Let's begin with the surface the nanobody covered: a patch of helix flanked by loops, with a little strand alongside. It offered the binder small hydrophobic side chains, neighbouring histidines and a scattering of acidic groups. The target was a response regulator receiver domain-containing protein from an unclassified Flavobacterium.

Here is the target: MKSFNNNYSFLIADHHAVVRLGIAEMMKESLRSITIYESDTIVDTFKILKETRIDFMILGVNFPETDGVISVVNIKKIQPGIKILIFSDYNKDIYEKRYLNAGASLYINKISGEKEIKLMLKNIIVAGQN

And here is the starting nanobody: QVQLQESGGGLVQPGGSLRLSCAASGSTSSISNNGWYRQAPGKQRELVAAIIGGSLTAYADSVKGRFTISRDNAKNTVYLQMNSLKPEDTAVYYCTALGRFSKDEYWGQGTQVTVSS

Computed backbone of the complex, before any changes:
Amino acid sequence: MKSFNNNYSFLIADHHAVVRLGIAEMMKESLRSITIYESDTIVDTFKILKETRIDFMILGVNFPETDGVISVVNIKKIQPGIKILIFSDYNKDIYEKRYLNAGASLYINKISGEKEIKLMLKNIIVAGQN
Amino acid sequence: QVQLQESGGGLVQPGGSLRLSCAASGSTSSISNNGWYRQAPGKQRELVAAIIGGSLTAYADSVKGRFTISRDNAKNTVYLQMNSLKPEDTAVYYCTALGRFSKDEYWGQGTQVTVSS
Repeated sequence: MKSFNNNYSFLIADHHAVVRLGIAEMMKESLRSITIYESDTIVDTFKILKETRIDFMILGVNFPETDGVISVVNIKKIQPGIKILIFSDYNKDIYEKRYLNAGASLYINKISGEKEIKLMLKNIIVAGQN
Repeated sequence: QVQLQESGGGLVQPGGSLRLSCAASGSTSSISNNGWYRQAPGKQRELVAAIIGGSLTAYADSVKGRFTISRDNAKNTVYLQMNSLKPEDTAVYYCTALGRFSKDEYWGQGTQVTVSS
């Protein structure tokens, strides 16, 4: 990798290890020069955000005892510049607008094909390089 | 409300292959994600393969290139093809399923894989 590439930091925040493994391995195959952090609770997510600058966040909506939209609001309060990608099984037509209004950058349905998910991830990184 | 049953385990020599199956029954239309874990005696359970949304696959470094996860939606069955098996792969293998709208994770009862000469 050339020295001009960014070392972007990502946080994968999802309660389920299956989801975190899938996203992390897909990112390693698709992207270069990245640092990946992981969290499996919302409390640990906030702790990481208070201690570490995160460029991009993949946020699951399945954390116990939390509202995903409220979580986005709180994350943006801790790091206003963070780019948040929602990764969800929930109906995009119903929920996407709520998440975007709360400050999320993108809403990705888990049912999307692997190629489409990879393209969406690459596009948000390219846009963030402006 | 989802039941998972693993099959296909057994005794195999190093270098051999096994195909594990995980049949799902019950409210299976809500399943969006599947995984395979393994647990060796005295070790922590580890996730070795995942399939997200029925198509995005991923593997732990220890099995990458040797194991393949796949799903047959018509049969509600998830497979783990295990090639080039090593003694270190000896474990009880568990399949899992995550509900589409649920915070629940469903587990099978496990199937023993033993790799020994």

Numbering runs sequentially along each chain, with no antibody scheme. Every structure and every effect on binding you'll meet here was computed, not measured.

At the start, the binder's framework Leu47 and CDR2 lay against the target helix bearing Val18, Leu21 and Gly22, while CDR3 reached the target loops around His16, Asn62 and Asp89. Each candidate was built from the best design so far, which I'll call the template, and compared with it.

## Candidate 1: positions 58 and 103

The first candidate, A58N/K103D, ranked far worse. In CDR2, Ala58 had rested against the target's Leu21, Gly22 and Glu25. In CDR3, Lys103 had met target Asn62 and Phe63, hydrogen-bonding to the latter's backbone. The candidate could not be placed reliably, so we can't tell whether the larger polar group or the reversed charge was responsible.

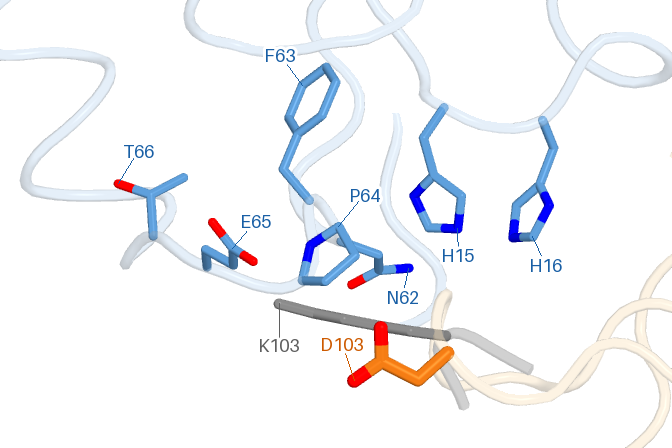
K103D near target Asn62, Phe63 and Pro64, with the old side chain gray, the new one orange and target residues blue. Each close-up shows one of several predicted models, with close polar atoms joined by dashes; the text follows the consensus of the predictions, so the two can differ.

## Candidate 2: positions 54 and 98

With G54P/L98N, predicted affinity increased. In CDR2, Gly54 had no stable partner, whereas proline reached the target's Ile111. In CDR3, asparagine kept leucine's contact with target His16 but gave up Val18, which the binder's Asn33 now touched. Proline may have added surface while stiffening its loop, though the two changes can't be separated. Both entered the template.

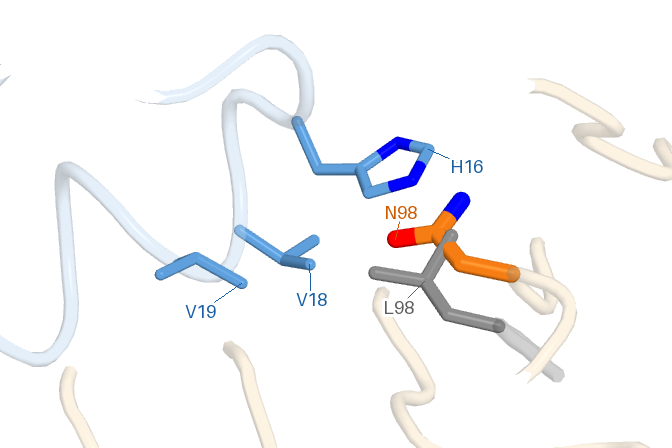
L98N beside target His16, Val18 and Val19.

## Candidate 3: positions 32, 34, 101 and 104

S32A/N34T/F101Y/D104S brought a large decrease in predicted affinity. In CDR1, alanine lacked the hydroxyl with which Ser32 had hydrogen-bonded to target Asp89. In CDR3, Tyr101 kept phenylalanine's contact with target Tyr90 but not Asp89. Binder positions 34 and 104 stayed marginal. A looser hold around that aspartate is one possible explanation.

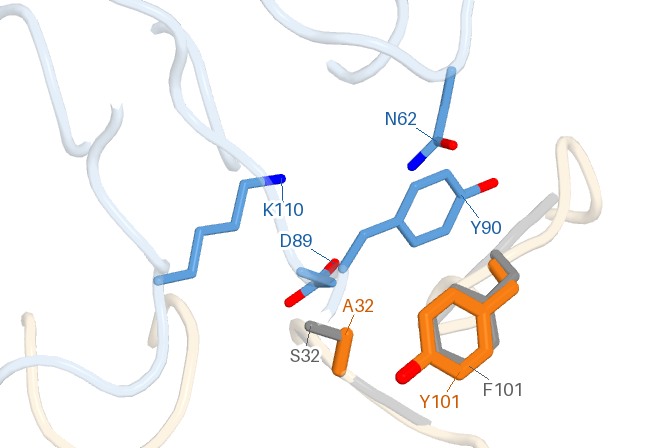
F101Y and S32A with target Asp89, Tyr90 and Lys110.

## Candidate 4: positions 35 and 53

G35A/G53N, replacing glycines in CDR1 and CDR2, ranked much worse. Old and new residues alike only grazed the target, position 35 at Val18 and position 53 at Lys110. The losses lay elsewhere: binder Ile52 left target Gly22 and Phe87, and binder Ser102 lost its backbone hydrogen bond to target His16. Glycine permits tight spaces and unusual backbone angles, so replacing it may have reshaped the loops.

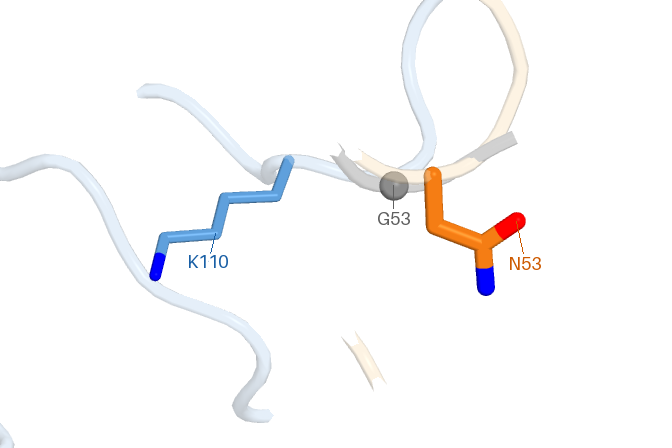
G53N next to target Lys110.

## Candidate 5: positions 56, 98, 101 and 104

Predicted affinity decreased with L56I/N98Y/F101Y/D104E. Yet Ile56 kept leucine's contacts with target Met26 and Glu114 and added Gly22, while Tyr98 reached target Val18 as well as His16. Tyr101 traded target Asp89 for a backbone hydrogen bond to Tyr90, and Glu104 found no lasting partner. Binder Asn33 and Ser102 lost their holds on target Val18 and His16. These mixed gains and losses identify no single cause.

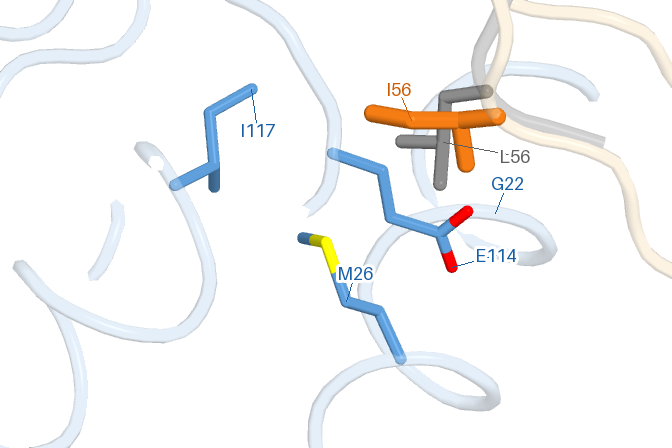
L56I among target Gly22, Met26 and Glu114.

## Candidate 6: positions 35, 98, 99 and 103

Next came G35N/N98G/G99V/K103H, which ranked far below the template. In the template, Asn98 touched target His16, Lys103 now lay against target His15 and Pro64, and both glycines were on the fringe of the interface. The candidate had no dependable binding position, which left the role of each change unclear.

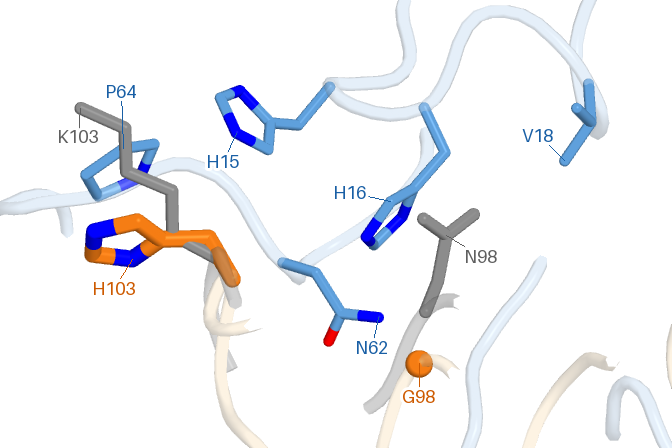
K103H and N98G around target His15, His16 and Pro64.

## Candidate 7: positions 34 and 58

N34M/A58M ranked worse. In CDR1, Met34 lost even asparagine's faint contact with target Val18. Met58 met target Gly22 and Met26, where alanine had met Leu21 and Glu25. Framework contacts shifted too: binder Leu47 left target Ala17, while binder Lys64 gained a salt bridge to target Glu29. Perhaps the long side chain at 58 nudged the binder along the helix.

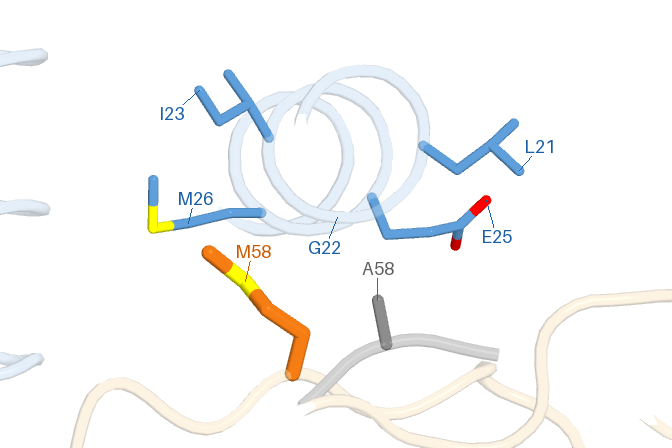
A58M against target Leu21, Gly22, Glu25 and Met26.

## Candidate 8: position 103

The single change K103P increased predicted affinity. Proline preserved lysine's contacts with target His15 and Pro64, and its backbone now hydrogen-bonded to His15. Proline has no amide hydrogen to donate, but its ring restricts the backbone and may have held its carbonyl in a useful orientation. Pro103 joined the template.

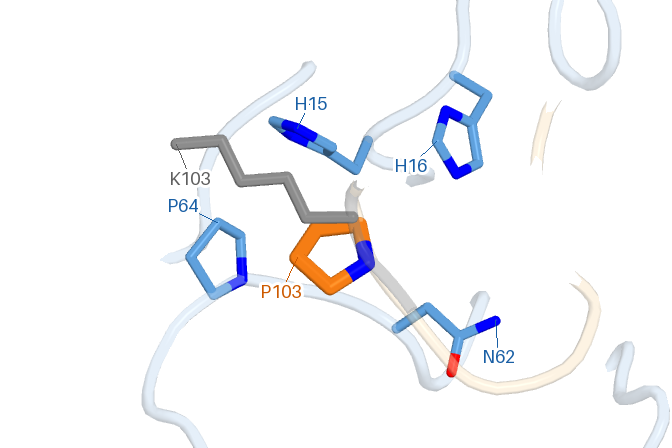
K103P beside target His15 and Pro64.

## Candidate 9: position 100

R100Y, also made alone, sharply decreased predicted affinity. In CDR3, Arg100 had formed a salt bridge with target Asp89 and a backbone hydrogen bond with target Asn62. Tyrosine touched Asp89 and target Lys110 but made neither bond, and binder Asn33 left target Val18. A flexible, positive side chain probably suited this acidic spot better than a bulky neutral ring.

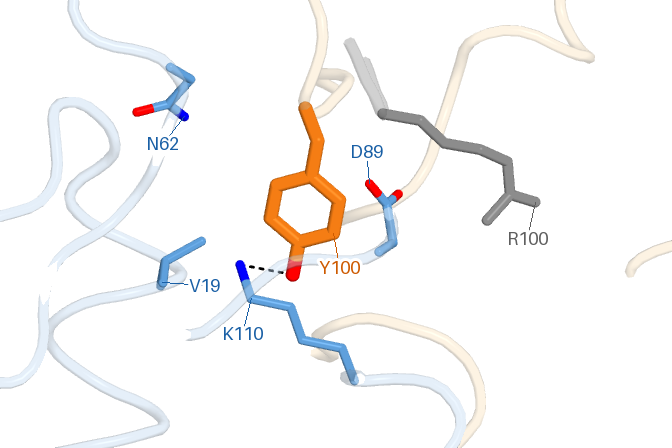
R100Y near target Asn62, Asp89 and Lys110.

## Candidate 10: positions 34, 35, 52 and 54

N34Q/G35Y/I52P/P54L ranked far worse, and no convincing complex emerged. Ile52 had nestled among the target's Val18, Val19, Phe87 and Lys110, with Pro54 against target Ile111. Proline at 52 could have spoiled that largely hydrophobic fit, but the CDR1 changes, both near target Val18, were suspects too.

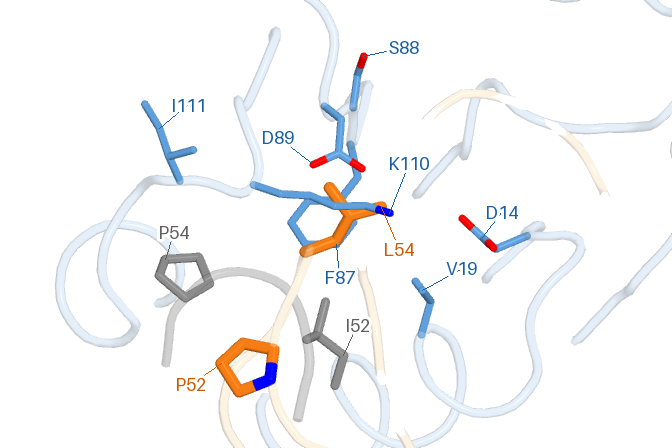
P54L and I52P, laid onto the earlier design's pose, with target Val19, Phe87, Lys110 and Ile111.

## Candidate 11: positions 100 and 101

R100K/F101G left predicted affinity essentially unchanged, so the template stayed. Lys100 still touched target Asp89, though without arginine's salt bridge or its bond to target Asn62. Gly101 exchanged phenylalanine's packing against target Asp89 and Tyr90 for a backbone hydrogen bond to Asp89. Apparently neither the salt bridge nor the ring was indispensable, though the changes may have offset each other.

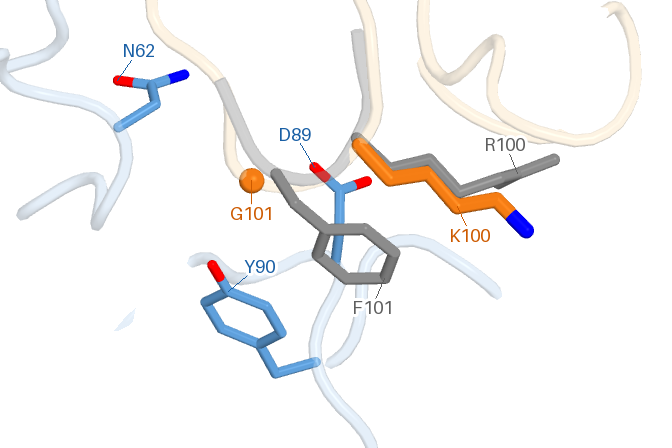
F101G and R100K by target Asn62, Asp89 and Tyr90.

## Candidate 12: positions 98, 100, 101 and 103

For N98I/R100K/F101E/P103G, all in CDR3, predicted affinity decreased. Ile98 added target Val18, which binder Asn33 lost, and Lys100 again lacked arginine's bonds. Glu101 contacted target Tyr90 but not Asp89. Gly103 made a backbone hydrogen bond to target His16, giving up proline's hold on His15 and Pro64. A floppier loop, or an acid near the target's aspartate, could explain the decline.

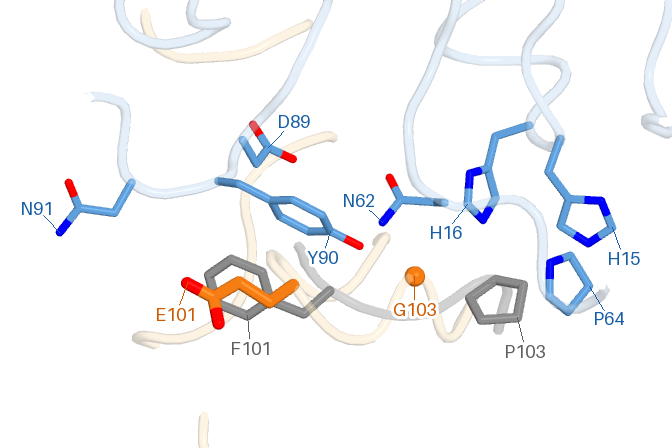
F101E and P103G with target His15, His16, Pro64, Asp89 and Tyr90.

## Candidate 13: position 54

P54Q ranked about level with the template and was not adopted. Glutamine lay against target Ile111 just as proline had. That suggests this CDR2 position had little need of a rigid ring, and that different side chains could supply the contact.

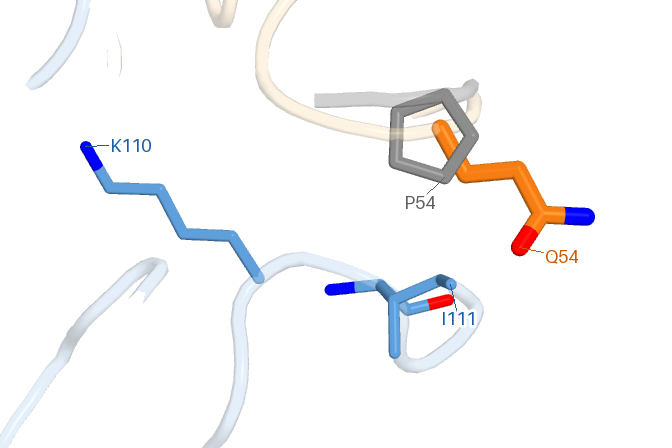
P54Q alongside target Lys110 and Ile111.

## Candidate 14: positions 56 and 100

With L56F/R100Y, predicted affinity fell steeply. Phe56 added target Gly22 and Glu25 to leucine's Met26 and Glu114. Tyr100 made a backbone hydrogen bond to target Asp89, but arginine's salt bridge and bond to target Asn62 were gone. R100Y had already been costly alone, so this tells us little about phenylalanine.

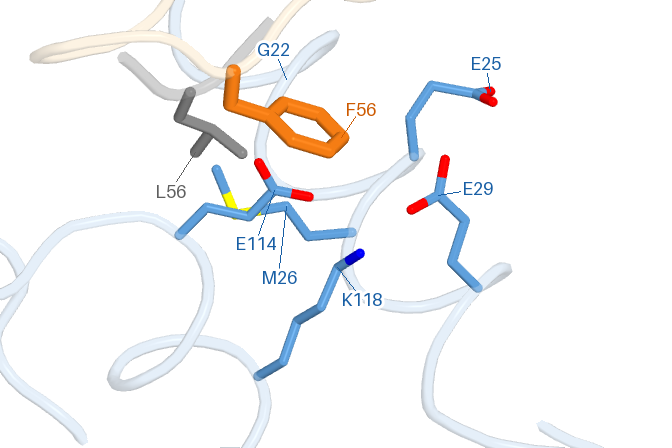
L56F facing target Gly22, Glu25, Met26 and Glu114.

## Candidate 15: positions 35 and 99

G35Y/G99D ranked much worse, with no trustworthy placement on the target. The glycines had only brushed it, Gly35 at Val18 and Gly99 at Asn62. A ring at 35 may have lacked room, and the new acid in CDR3 may have been unwelcome near target Asp89.

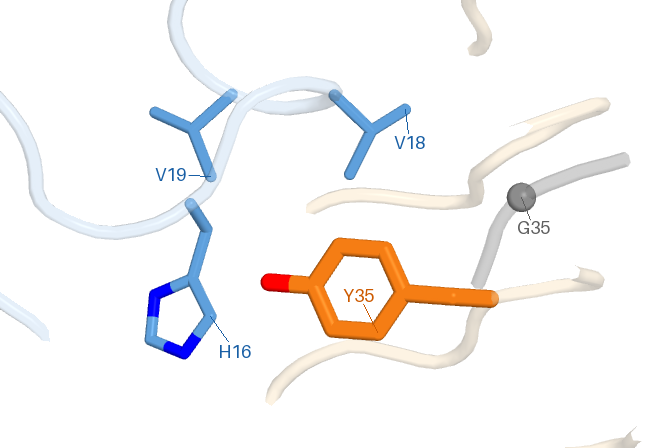
G35Y near target His16, Val18 and Val19.

## Candidate 16: positions 35 and 101

G35F/F101I likewise produced a large drop in predicted affinity, and its position on the target was uncertain. Phe101 had rested on target Asp89 and Tyr90, but its ring had already been removed in candidate 11 without net cost. Suspicion therefore leans toward the added bulk at 35, beside target Val18.

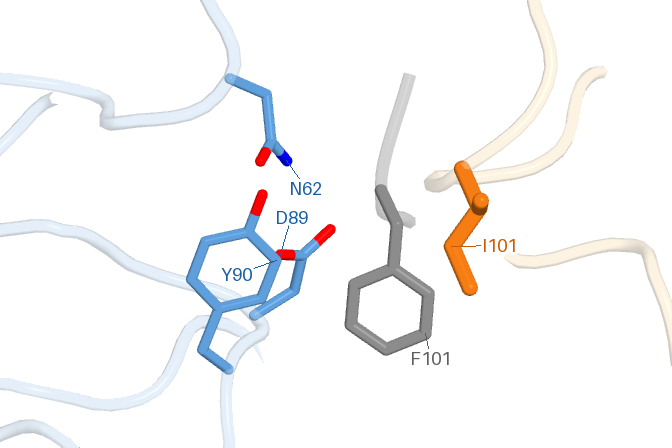
F101I near target Asn62, Asp89 and Tyr90.

## Candidate 17: positions 35, 56, 59 and 103

G35S/L56M/Y59L/P103V ranked far worse. Ser35 touched target Val18 more firmly than glycine had, Met56 traded target Glu114 for Gly22, and CDR2 position 59 stayed peripheral. Val103 kept target His15 and Pro64 and added Asn62, but lacked proline's backbone hydrogen bond. Losing that bond or crowding position 35 could each have contributed.

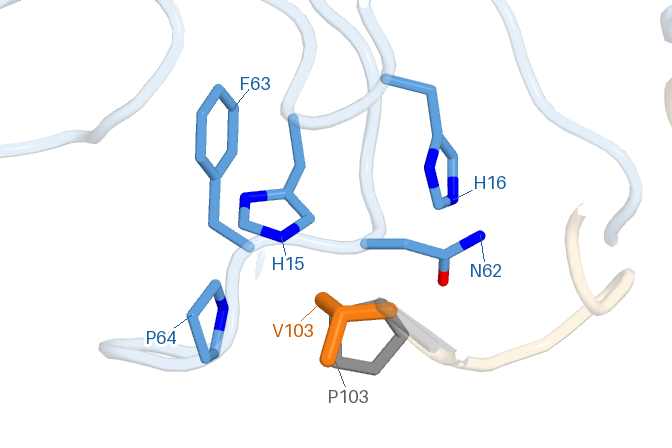
P103V among target His15, Asn62 and Pro64.

## Candidate 18: positions 55, 58, 99 and 101

S55D/A58G/G99L/F101G increased predicted affinity and became the template. In CDR2, Ser55 had only skimmed target Glu114, whereas Asp55 hydrogen-bonded to its backbone. Gly58 touched the helix more lightly than alanine, while binder Pro54 and Leu56 gained target Gly113 and Gly22, respectively. Leu99 merely grazed target Asp89, and Gly101 again replaced ring packing with a backbone hydrogen bond to it.

There were losses too: binder Arg100 gave up its salt bridge and its bond to target Asn62, and binder Asn33 left target Val18. A closer CDR2 fit may have outweighed them, but no single change can take the credit.

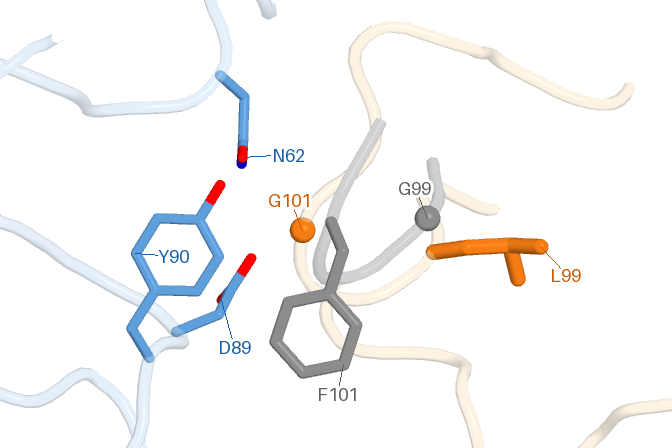
F101G and G99L with target Asn62, Asp89 and Tyr90.

## The resulting design

That last candidate was the best overall. Carrying G54P/S55D/A58G/L98N/G99L/F101G/K103P, it ranked far better than the start and had a confidently predicted interface.

Here is its sequence: QVQLQESGGGLVQPGGSLRLSCAASGSTSSISNNGWYRQAPGKQRELVAAIIGPDLTGYADSVKGRFTISRDNAKNTVYLQMNSLKPEDTAVYYCTANLRGSPDEYWGQGTQVTVSS

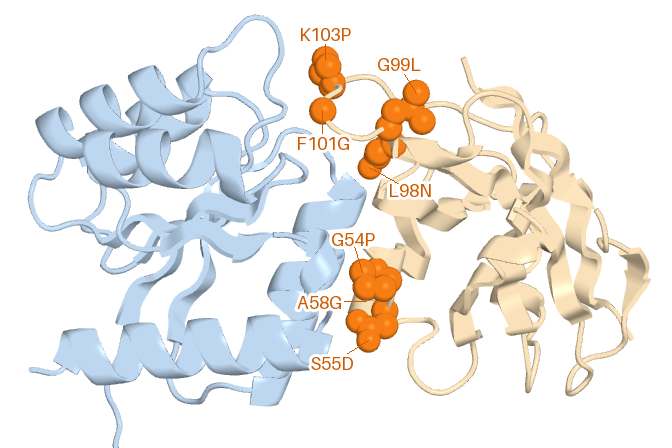
The whole final complex, with the target pale blue, the binder pale orange and side chains that differ from the start as orange spheres.

So what did this target want? The predictions favored a hydrophobic centre, with binder Leu47, Ala50 and Ile52 around target Val18, and Leu56 against target Gly22 and Met26. At the rim, they accepted proline or glutamine at 54 against target Ile111, and the best design had Asp55 bonded to the target's Glu114 backbone and a small residue at 58. Binder Lys64 paired with target Glu25, although the like-charged binder Asp61 remained close by.

In CDR3, they favored backbone hydrogen bonds, from Gly101 to target Asp89, Ser102 to target His16 and Pro103 to target His15. That proline was the only gain traced to a single change. Asn98 sat against target His16, and position 100 appeared to want arginine or lysine near target Asp89, even without a persistent salt bridge.

The predictions argued against tyrosine at 100 and, less firmly, against larger residues at 58. They also favored leaving Gly35 alone: every candidate that replaced it ranked far worse, although each carried other changes too.